A minibinder against the ferric uptake regulation protein FUR

A tyrosine projecting from a helix lay at the heart of this site on the ferric uptake regulation protein FUR from Candidatus Bipolaricaulota, offering a ring for packing and a hydroxyl for hydrogen bonding.

Target sequence: MNERAADLFEAFLRQRGLHITGPRRAVVEAVFALPAHFEAADLWAALRGVVSSAATVYRTLDLLEQAGLVRRVSFGETHAHYEHLVGREDHGHLVCRGCGRVVEFSDPGLKRVVTRAAEEHGFELTEAVVQGYGLCPACRTQEL

Starting minibinder, 63 residues: MTEFEENILKFKTLAEIFKLAKKDGKLTEEDVEDFLELFEEFKNIKDGKFRKKIKELIKEIKQ

A model of the two together, with the target as the first chain:
């Protein structure tokens, strides 16, 4: 489990006059026990039998996004995908516009480039996301 | 990401969790009421492109 993420979530809730409840803790713990890239179906499978309210699962996932701990992404699929933001600043995604294939990559320079730009422009950086869009090898050769 | 794209992804998540919970027989009466309120929030978004897309997604959910 990622105790850092649970602590950050609790701090976020406290700022809004809320507190971490048993169900909310179960959701955040399940999210950060999943792979760093997951779908709502993965989260539901982990929580059915643990959390009694499906609406609470949705609401807590929305709160986690507001807290900046996860990000909703689209990779050309009909289902929403999520990725962890805690501990993932050096990761990016390549998305095929032809078939929706997603390739994750990591590069320590991703955070450095965005951080450098933020400093040059006087920004306080809270989040960085890098995504590239194009055609995968299969789609690139087929569309010729 | 645009506000349109964010709202679409939020709706897809809501619909997916609802469908999964329904399939598993895990929807309480309180859950149904909560989901109805959440779906109403999306129906109140005043964006013609969004409303058109939601109609398509609702058709897929009913299947």
């Amino acid at each position: 489990m990622n105790e850092r993420a649970a602590d950050l979530f609790e701090a976020f809730l406290r700022q809004r006059g809320l507190h971490i409840t048993g169900p909310r803790r179960a959701v955040v713990e399940a999210v950060f026990a999943l792979p760093a890239h997951f779908e709502a179906a993965d989260l539901w499978a982990a929580l059915r039998g643990v959390v009694s309210s499906a609406a609470t699962v949705y609401r807590t996932l929305d709160l986690l996004e507001q807290a900046g701990l996860v990000r909703r992404v689209s990779f050309g699929e009909t289902h929403a995908h999520y990725e962890h933001l805690v501990g993932r600043e050096d990761h990016g995604h390549l998305v095929c516009r032809g078939c929706g294939r997603v390739v994750e990559f990591s590069d320590p320079g991703l955070k450095r480039v965005v951080t450098r730009a933020a400093e040059e422009h006087g920004f306080e950086l809270t989040e960085a996301v890098v995504q590239g869009y194009g055609l995968c090898p299969a789609c690139r050769t087929q569309e010729l | 990401m645009t506000e349109f794209e964010e709202n679409i992804l939020k709706f897809k998540t809501l619909a997916e969790i609802f469908k999964l919970a329904k399939k598993d027989g895990k929807l309480t009466e309180e859950d149904v009421e909560d989901f109805l309120e959440l779906f109403e929030e999306f129906k109140n978004i005043k964006d013609g492109k969004f409303r058109k897309k939601i109609k398509e997604l609702i058709k897929e959910i009913k299947q």

All structures and shifts in binding were computed, and none was checked by experiment.

That tyrosine, Tyr58, met the binder's Thr13, Leu14 and Ile17 from the first helix and Leu38 from the second. The binder's first helix ran from the target's Arg72 at one end of the site to its Trp44 at the other. Every swap was made in the binder, on the best design so far, called the parent.

1. Swapping leucine 9 to glutamine and alanine 21 to asparagine was predicted to impair binding severely. Leu9 had rested against the target's Arg72, Ser74 and Ala80, and Ala21 against its Trp44. The variant could not be placed reliably, perhaps because polar amides are costly to bury where hydrocarbon had fitted.

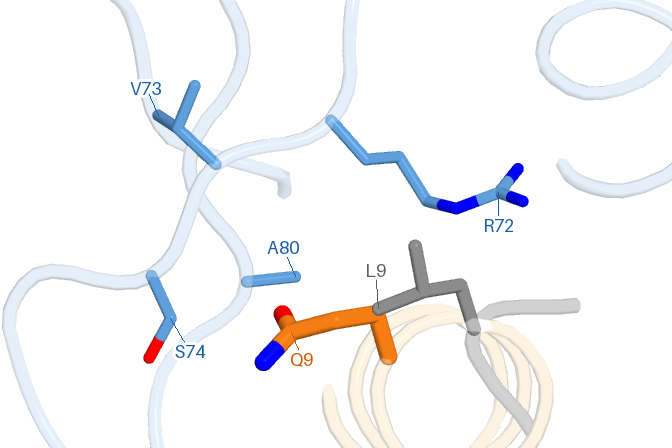
Leucine 9 to glutamine, with the old side chain gray, the new one orange, and target Arg72, Ser74 and Ala80 blue. In every panel, a dashed line is a polar contact in that particular model; the description keeps to bonds found in a majority of the models.

2. With leucine 9 to glutamate and leucine 38 to tyrosine, the design ranked lower. Tyr38 kept the target's Tyr58, reached its Arg59 and hydrogen-bonded to its Asp62. However, Glu9 only grazed target Arg72, and the binder's Phe35 left target Ala54 and Ala55. The lost packing may have outweighed the gains.

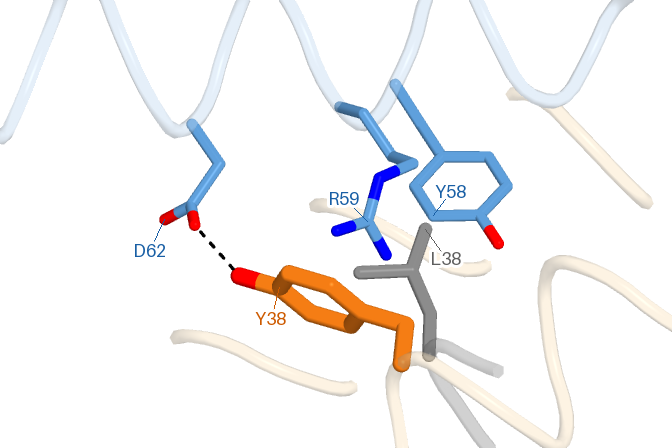
Leucine 38 to tyrosine beside target Tyr58, Arg59 and Asp62, with the old binder overlaid on the new pose.

3. The variant with lysine 10 to threonine and leucine 14 to phenylalanine was predicted to bind far more weakly. Thr10 replaced a like-charge approach to target Arg72 with a hydrogen bond, and Phe14 still met target Tyr58. Yet the binder's Thr13 and Phe35 lost packing, suggesting that the larger ring disturbed how both helices sat.

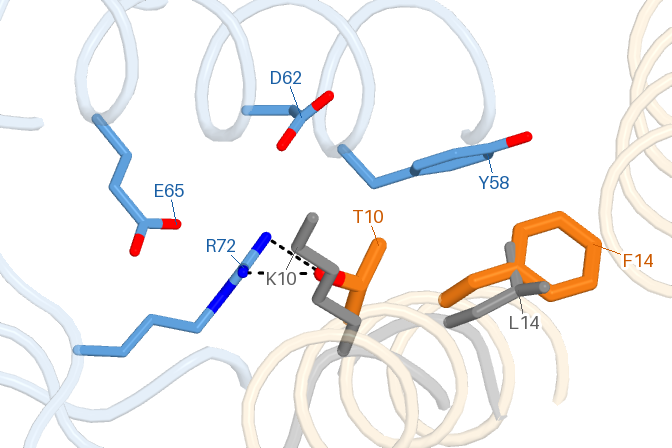
Lysine 10 to threonine and leucine 14 to phenylalanine near target Tyr58 and Arg72.

4. Together, isoleucine 17 to phenylalanine, phenylalanine 18 to tyrosine and alanine 21 to glycine left the ranking about the same, and the parent stayed. Phe17 reached the target's nonpolar Ala40, Val57 and Leu61, while Tyr18 made no lasting contact. Gly21 merely brushed target Trp44, and the binder's Asp31 lost its hydrogen bonds to the target backbone, so gains and losses may have cancelled.

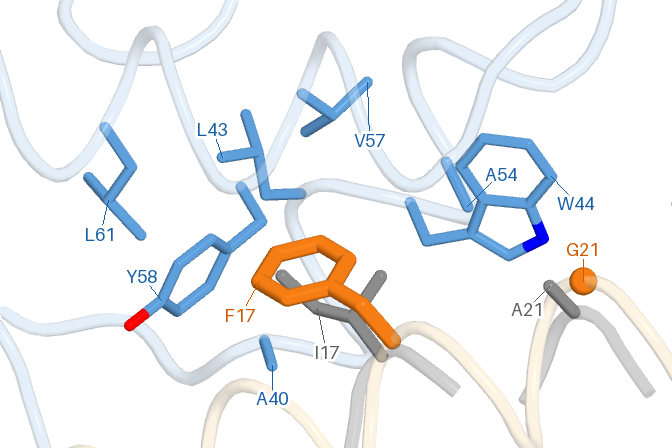
Isoleucine 17 to phenylalanine and alanine 21 to glycine among target Ala40, Trp44, Val57 and Leu61.

5. The modelled interface deteriorated sharply with leucine 14 to phenylalanine and aspartate 24 to methionine. No dependable pose emerged. Asp24 had formed a hydrogen bond with target Trp44 and a salt bridge with target Arg48, a role methionine cannot fill, and the leucine against target Tyr58 had again been replaced.

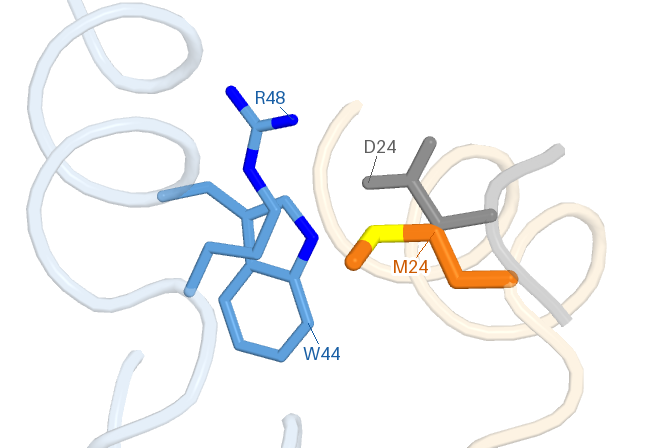
Aspartate 24 to methionine beside target Trp44 and Arg48.

6. Swapping isoleucine 17 to phenylalanine and aspartate 31 to isoleucine was predicted to improve binding, and both were carried forward. Phe17 spread across a hydrophobic pocket formed by the target's Ala40, Trp44, Ala54, Val57, Tyr58 and Leu61. Ile31 gave up the aspartate's hydrogen bonds and simply leaned on target Ser53. Fuller packing and one less charge to strip of water could both have helped.

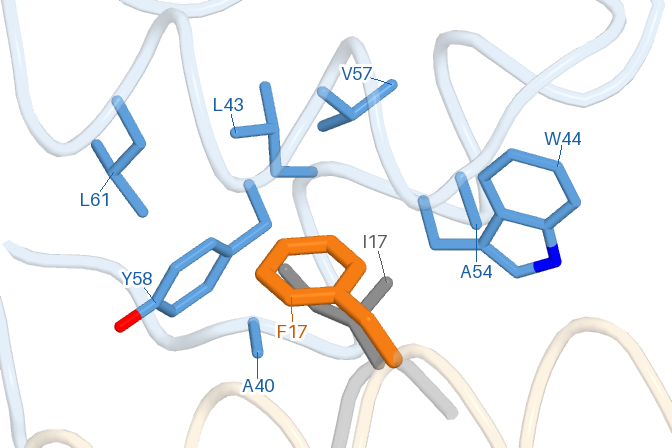
Isoleucine 17 to phenylalanine among target Ala40, Trp44, Val57, Tyr58 and Leu61.

7. The combination of glutamate 16 to asparagine, aspartate 24 to glutamate and phenylalanine 35 to leucine ranked lower than the new parent. Glu24 preserved the bonds to target Trp44 and Arg48, and Leu35 still covered target Ala54 and Ala55. The shorter Asn16 largely withdrew from target Ala40 and His79, one possible source of the decline.

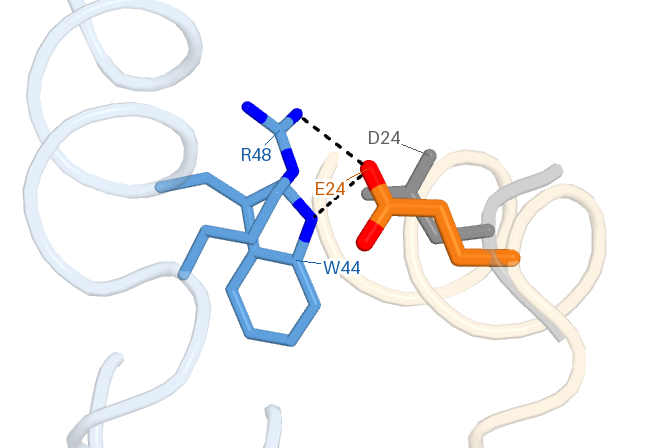
Aspartate 24 to glutamate beside target Trp44 and Arg48.

8. With glutamate 6 to lysine, phenylalanine 17 to isoleucine and phenylalanine 42 to tyrosine, the design was much less likely to bind, by the model. Positions 6 and 42 had little or no target contact in either form. Ile17 lost the target's Trp44, Val57 and Leu61, which pointed to an underfilled pocket.

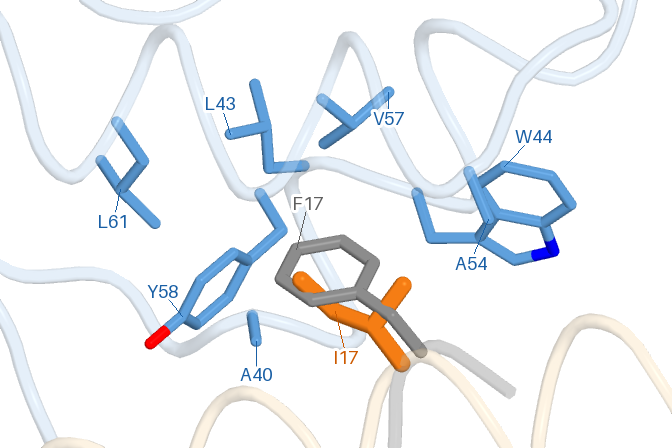
Phenylalanine 17 to isoleucine among target Ala40, Trp44, Val57 and Leu61.

9. Pairing leucine 14 to methionine with phenylalanine 17 to histidine gave a variant that ranked far lower. Its position on the target was uncertain. Histidine kept a ring but brought polar nitrogens to a nonpolar pocket, and flexible methionine may have held target Tyr58 less firmly.

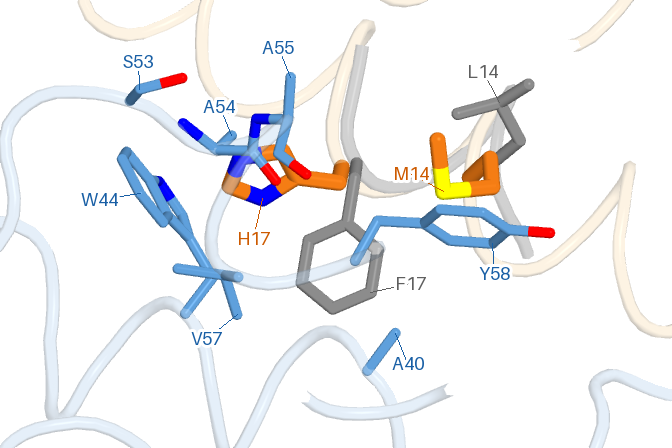
Phenylalanine 17 to histidine and leucine 14 to methionine, overlaid on the parent's pose near target Trp44, Val57 and Tyr58.

10. Changing lysine 10 to arginine, threonine 13 to isoleucine and phenylalanine 35 to leucine was predicted to impair binding. Arg10 gained a salt bridge to target Asp62, Ile13 added packing against target Arg72, Ala80 and Tyr82, and Leu35 kept the ring's partners. Although the binder's Phe17 slipped off target Ala54, the contacts did not readily explain the result.

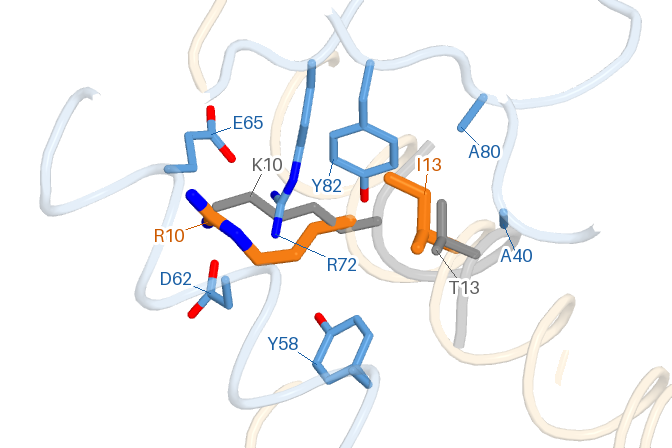
Threonine 13 to isoleucine and lysine 10 to arginine near target Tyr58, Asp62, Arg72 and Tyr82.

11. After the swaps phenylalanine 17 to isoleucine and isoleucine 54 to valine, the design was predicted to bind far more weakly. No trustworthy pose was found. The binder's Ile54, in its third helix, had made no stable target contact, so loss of the pocket-filling ring seemed the likelier cause, though an effect on the fold remained possible.

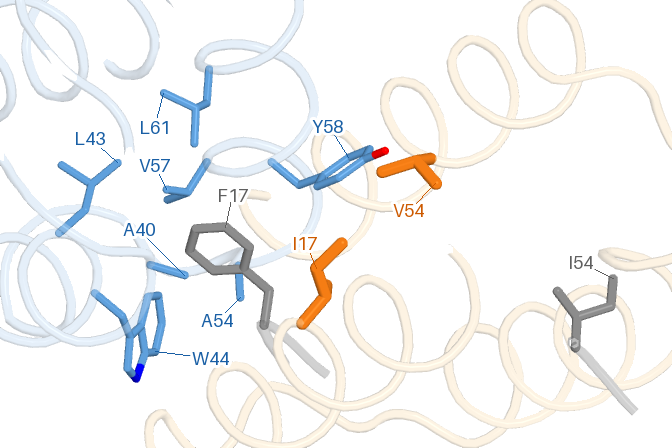
Phenylalanine 17 to isoleucine and isoleucine 54 to valine, overlaid on the parent's pose with target Trp44, Val57 and Tyr58.

12. Trimming leucine 14 to alanine and phenylalanine 35 to leucine made the modelled interface deteriorate greatly. Ala14 still touched target Tyr58, but Leu35 lost its hold on the target, and the binder's Thr13 and Ile31 left target Tyr58 and Ser53, respectively. Two smaller side chains probably loosened the packing across both helices.

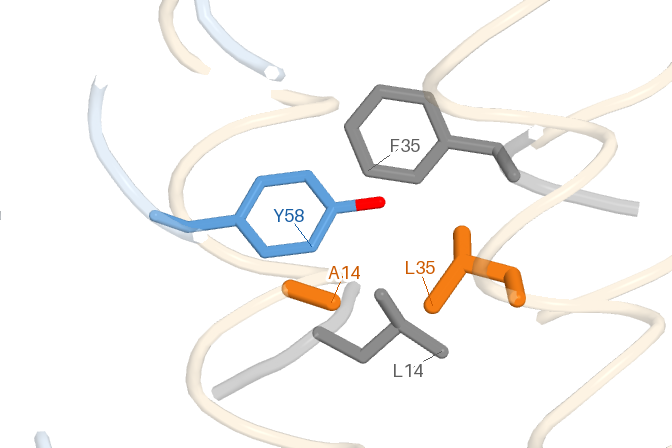
Phenylalanine 35 to leucine and leucine 14 to alanine near target Tyr58, with the old binder overlaid on the new pose.

13. A variant combining glutamate 6 to asparagine, leucine 14 to tryptophan and phenylalanine 17 to tryptophan ranked far lower. It could not be seated with any certainty. Leu14 and Phe17 had both pressed on target Tyr58, and two indole rings a helical turn apart may have overcrowded that space.

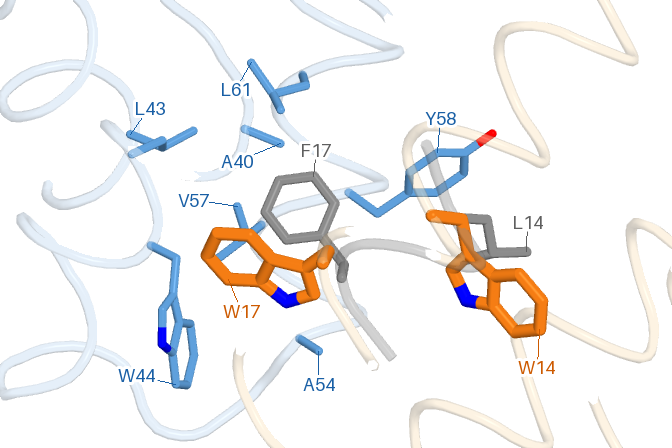
Phenylalanine 17 to tryptophan and leucine 14 to tryptophan near target Trp44, Tyr58 and Leu61.

14. Swapping lysine 10 to leucine and leucine 14 to lysine made binding much less likely, by the model. The pose was again unresolved. Leu10 removed a positive charge from beside target Arg72, but Lys14 put one where leucine had covered target Tyr58, plausibly a costly place to bury it.

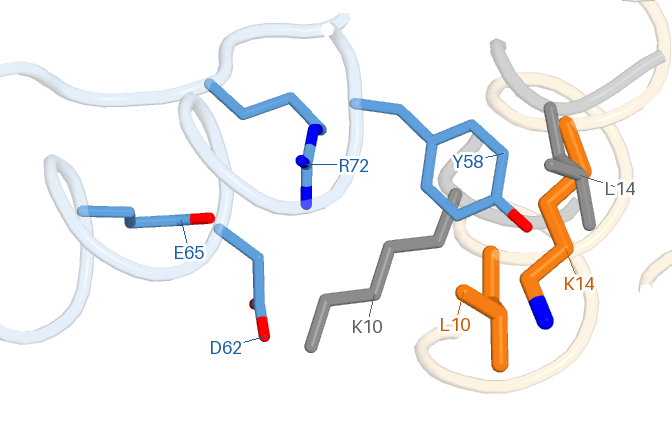
Lysine 10 to leucine and leucine 14 to lysine near target Tyr58, Asp62 and Arg72.

15. With glutamate 6 to arginine, phenylalanine 17 to leucine and lysine 26 to methionine, the design was predicted to bind more tightly and became the parent. Leu17 touched less of the pocket but kept target Ala40, Val57 and Tyr58. The loop residue Met26 extended from target Trp44 to Arg48 and Ser52. Arg6 just reached target Glu65, and the binder's Lys10 gained a salt bridge to target Asp62. Loop packing and better charge matching may both have contributed.

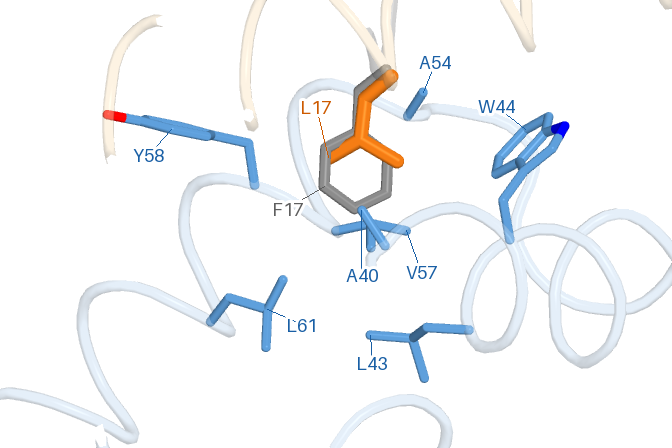
Phenylalanine 17 to leucine among target Ala40, Val57 and Tyr58.

16. Changing threonine 13 to serine and leucine 17 to phenylalanine left predicted binding essentially unchanged, and neither was kept. Ser13 retained the hydrogen bond to target Tyr82 with less packing, while Phe17 regained target Trp44 and Leu61. Either the effects offset each other or leucine already filled the pocket adequately.

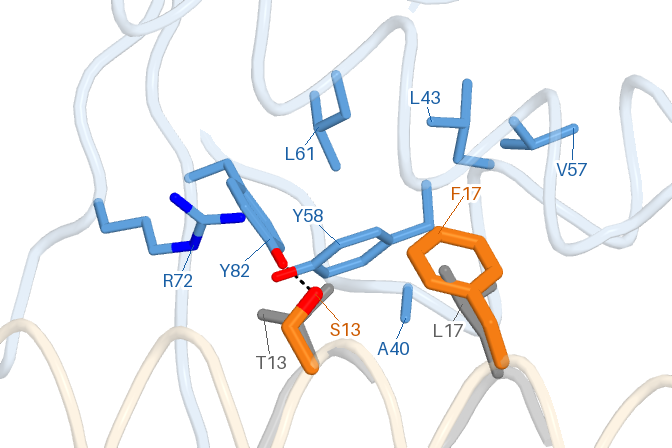
Leucine 17 to phenylalanine and threonine 13 to serine near target Tyr58, Leu61 and Tyr82.

17. The pair leucine 17 to phenylalanine and isoleucine 31 to aspartate ranked lower. Phe17 made the same contacts as in the preceding variant, which cast suspicion on Asp31. The aspartate restored hydrogen bonds to target Ser53 and the backbone of Ala54 and Ala55, while the binder's Met26 lost target Ser52. Those bonds may not have repaid the cost of dehydrating a carboxylate.

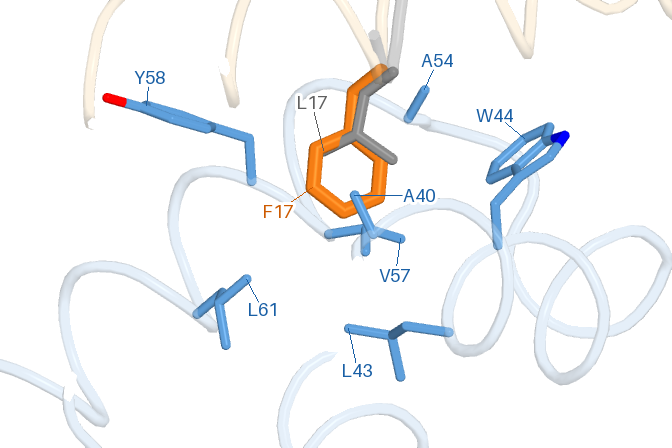
Leucine 17 to phenylalanine among target Ala40, Trp44, Val57, Tyr58 and Leu61.

18. Swapping phenylalanine 18 to tyrosine and valine 32 to lysine made the design more likely to bind, by the model, and both were carried forward. Neither position steadily touched the target before or after, so the contacts offered no explanation. An effect on the binder's own fold was conceivable, since lysine suits a helix better than valine does.

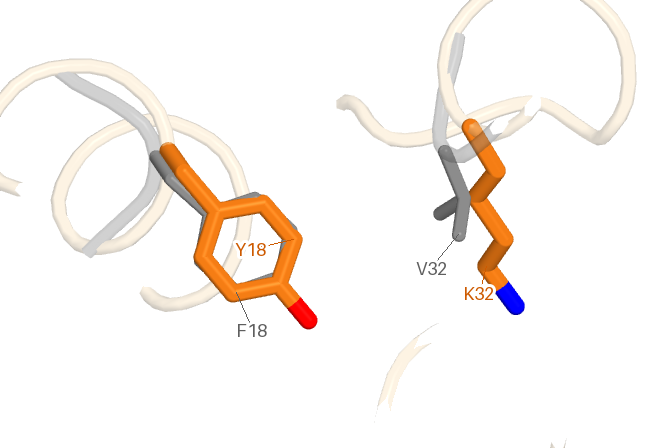
Phenylalanine 18 to tyrosine and valine 32 to lysine, with no target residue near enough to draw.

19. The variant with lysine 12 to methionine and threonine 13 to serine ranked about level with the parent, which was retained. Lys12 had skimmed target Glu77 and Thr78, whereas Met12 lay against target His79. Ser13 hydrogen-bonded to target Arg72 as well as Tyr82 but lost packing on the latter, apparently an even trade.

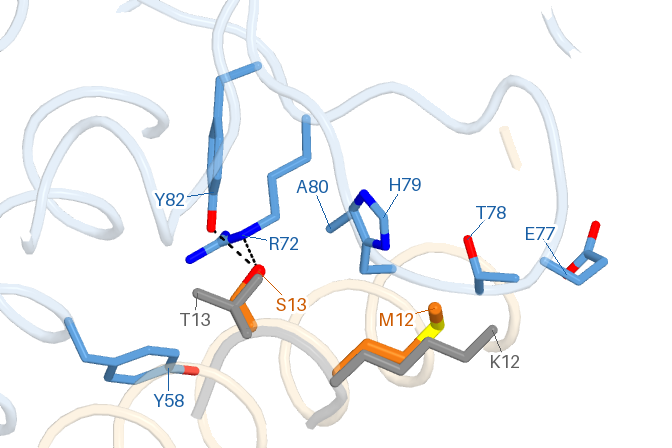
Threonine 13 to serine and lysine 12 to methionine near target Arg72, His79 and Tyr82.

Variant 18 was the best design overall and ranked far higher than the start, with a confidently predicted interface. It carried Arg6, Leu17, Tyr18, Met26, Ile31 and Lys32.

Final sequence: MTEFERNILKFKTLAELYKLAKKDGMLTEEIKEDFLELFEEFKNIKDGKFRKKIKELIKEIKQ

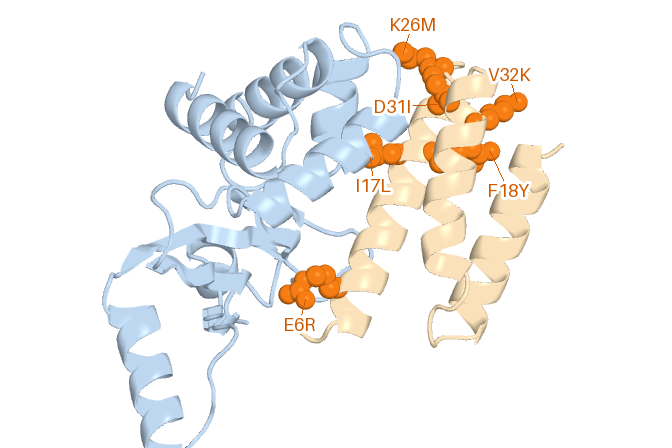
The final complex, with the target pale blue, the binder pale orange and side chains that differ from the start as orange spheres.

The predictions favored a closely fitted hydrophobic core around the target's Tyr58, built from binder positions 13, 14, 17 and 38, with Phe35 alongside on target Ala54 and Ala55. Position 17 suited leucine or phenylalanine, both of which reached target Val57, as isoleucine was never seen to do. Position 13 accepted threonine or serine, whose hydroxyls could bond to target Tyr82. Every variant that replaced the binder's Leu14 ranked far lower, and all that replaced its Leu9, Asp24 or Phe35 also fell, although none of these swaps was made alone.

Around that core, the favored binder placed nonpolar Leu20 and Met26 on target Trp44, and Ile31 on target Ser53. Complementary charges lined the rim: the binder's Arg6 paired with target Glu65 and Glu127, its Lys10 with target Asp62, its Asp24 with target Arg48, and its Asp34 and Glu37 with target Arg59. The predictions argued against putting polar or very bulky side chains at binder positions 14 and 17, shrinking those at 14 and 35, and trading nonpolar packing for extra hydrogen bonds.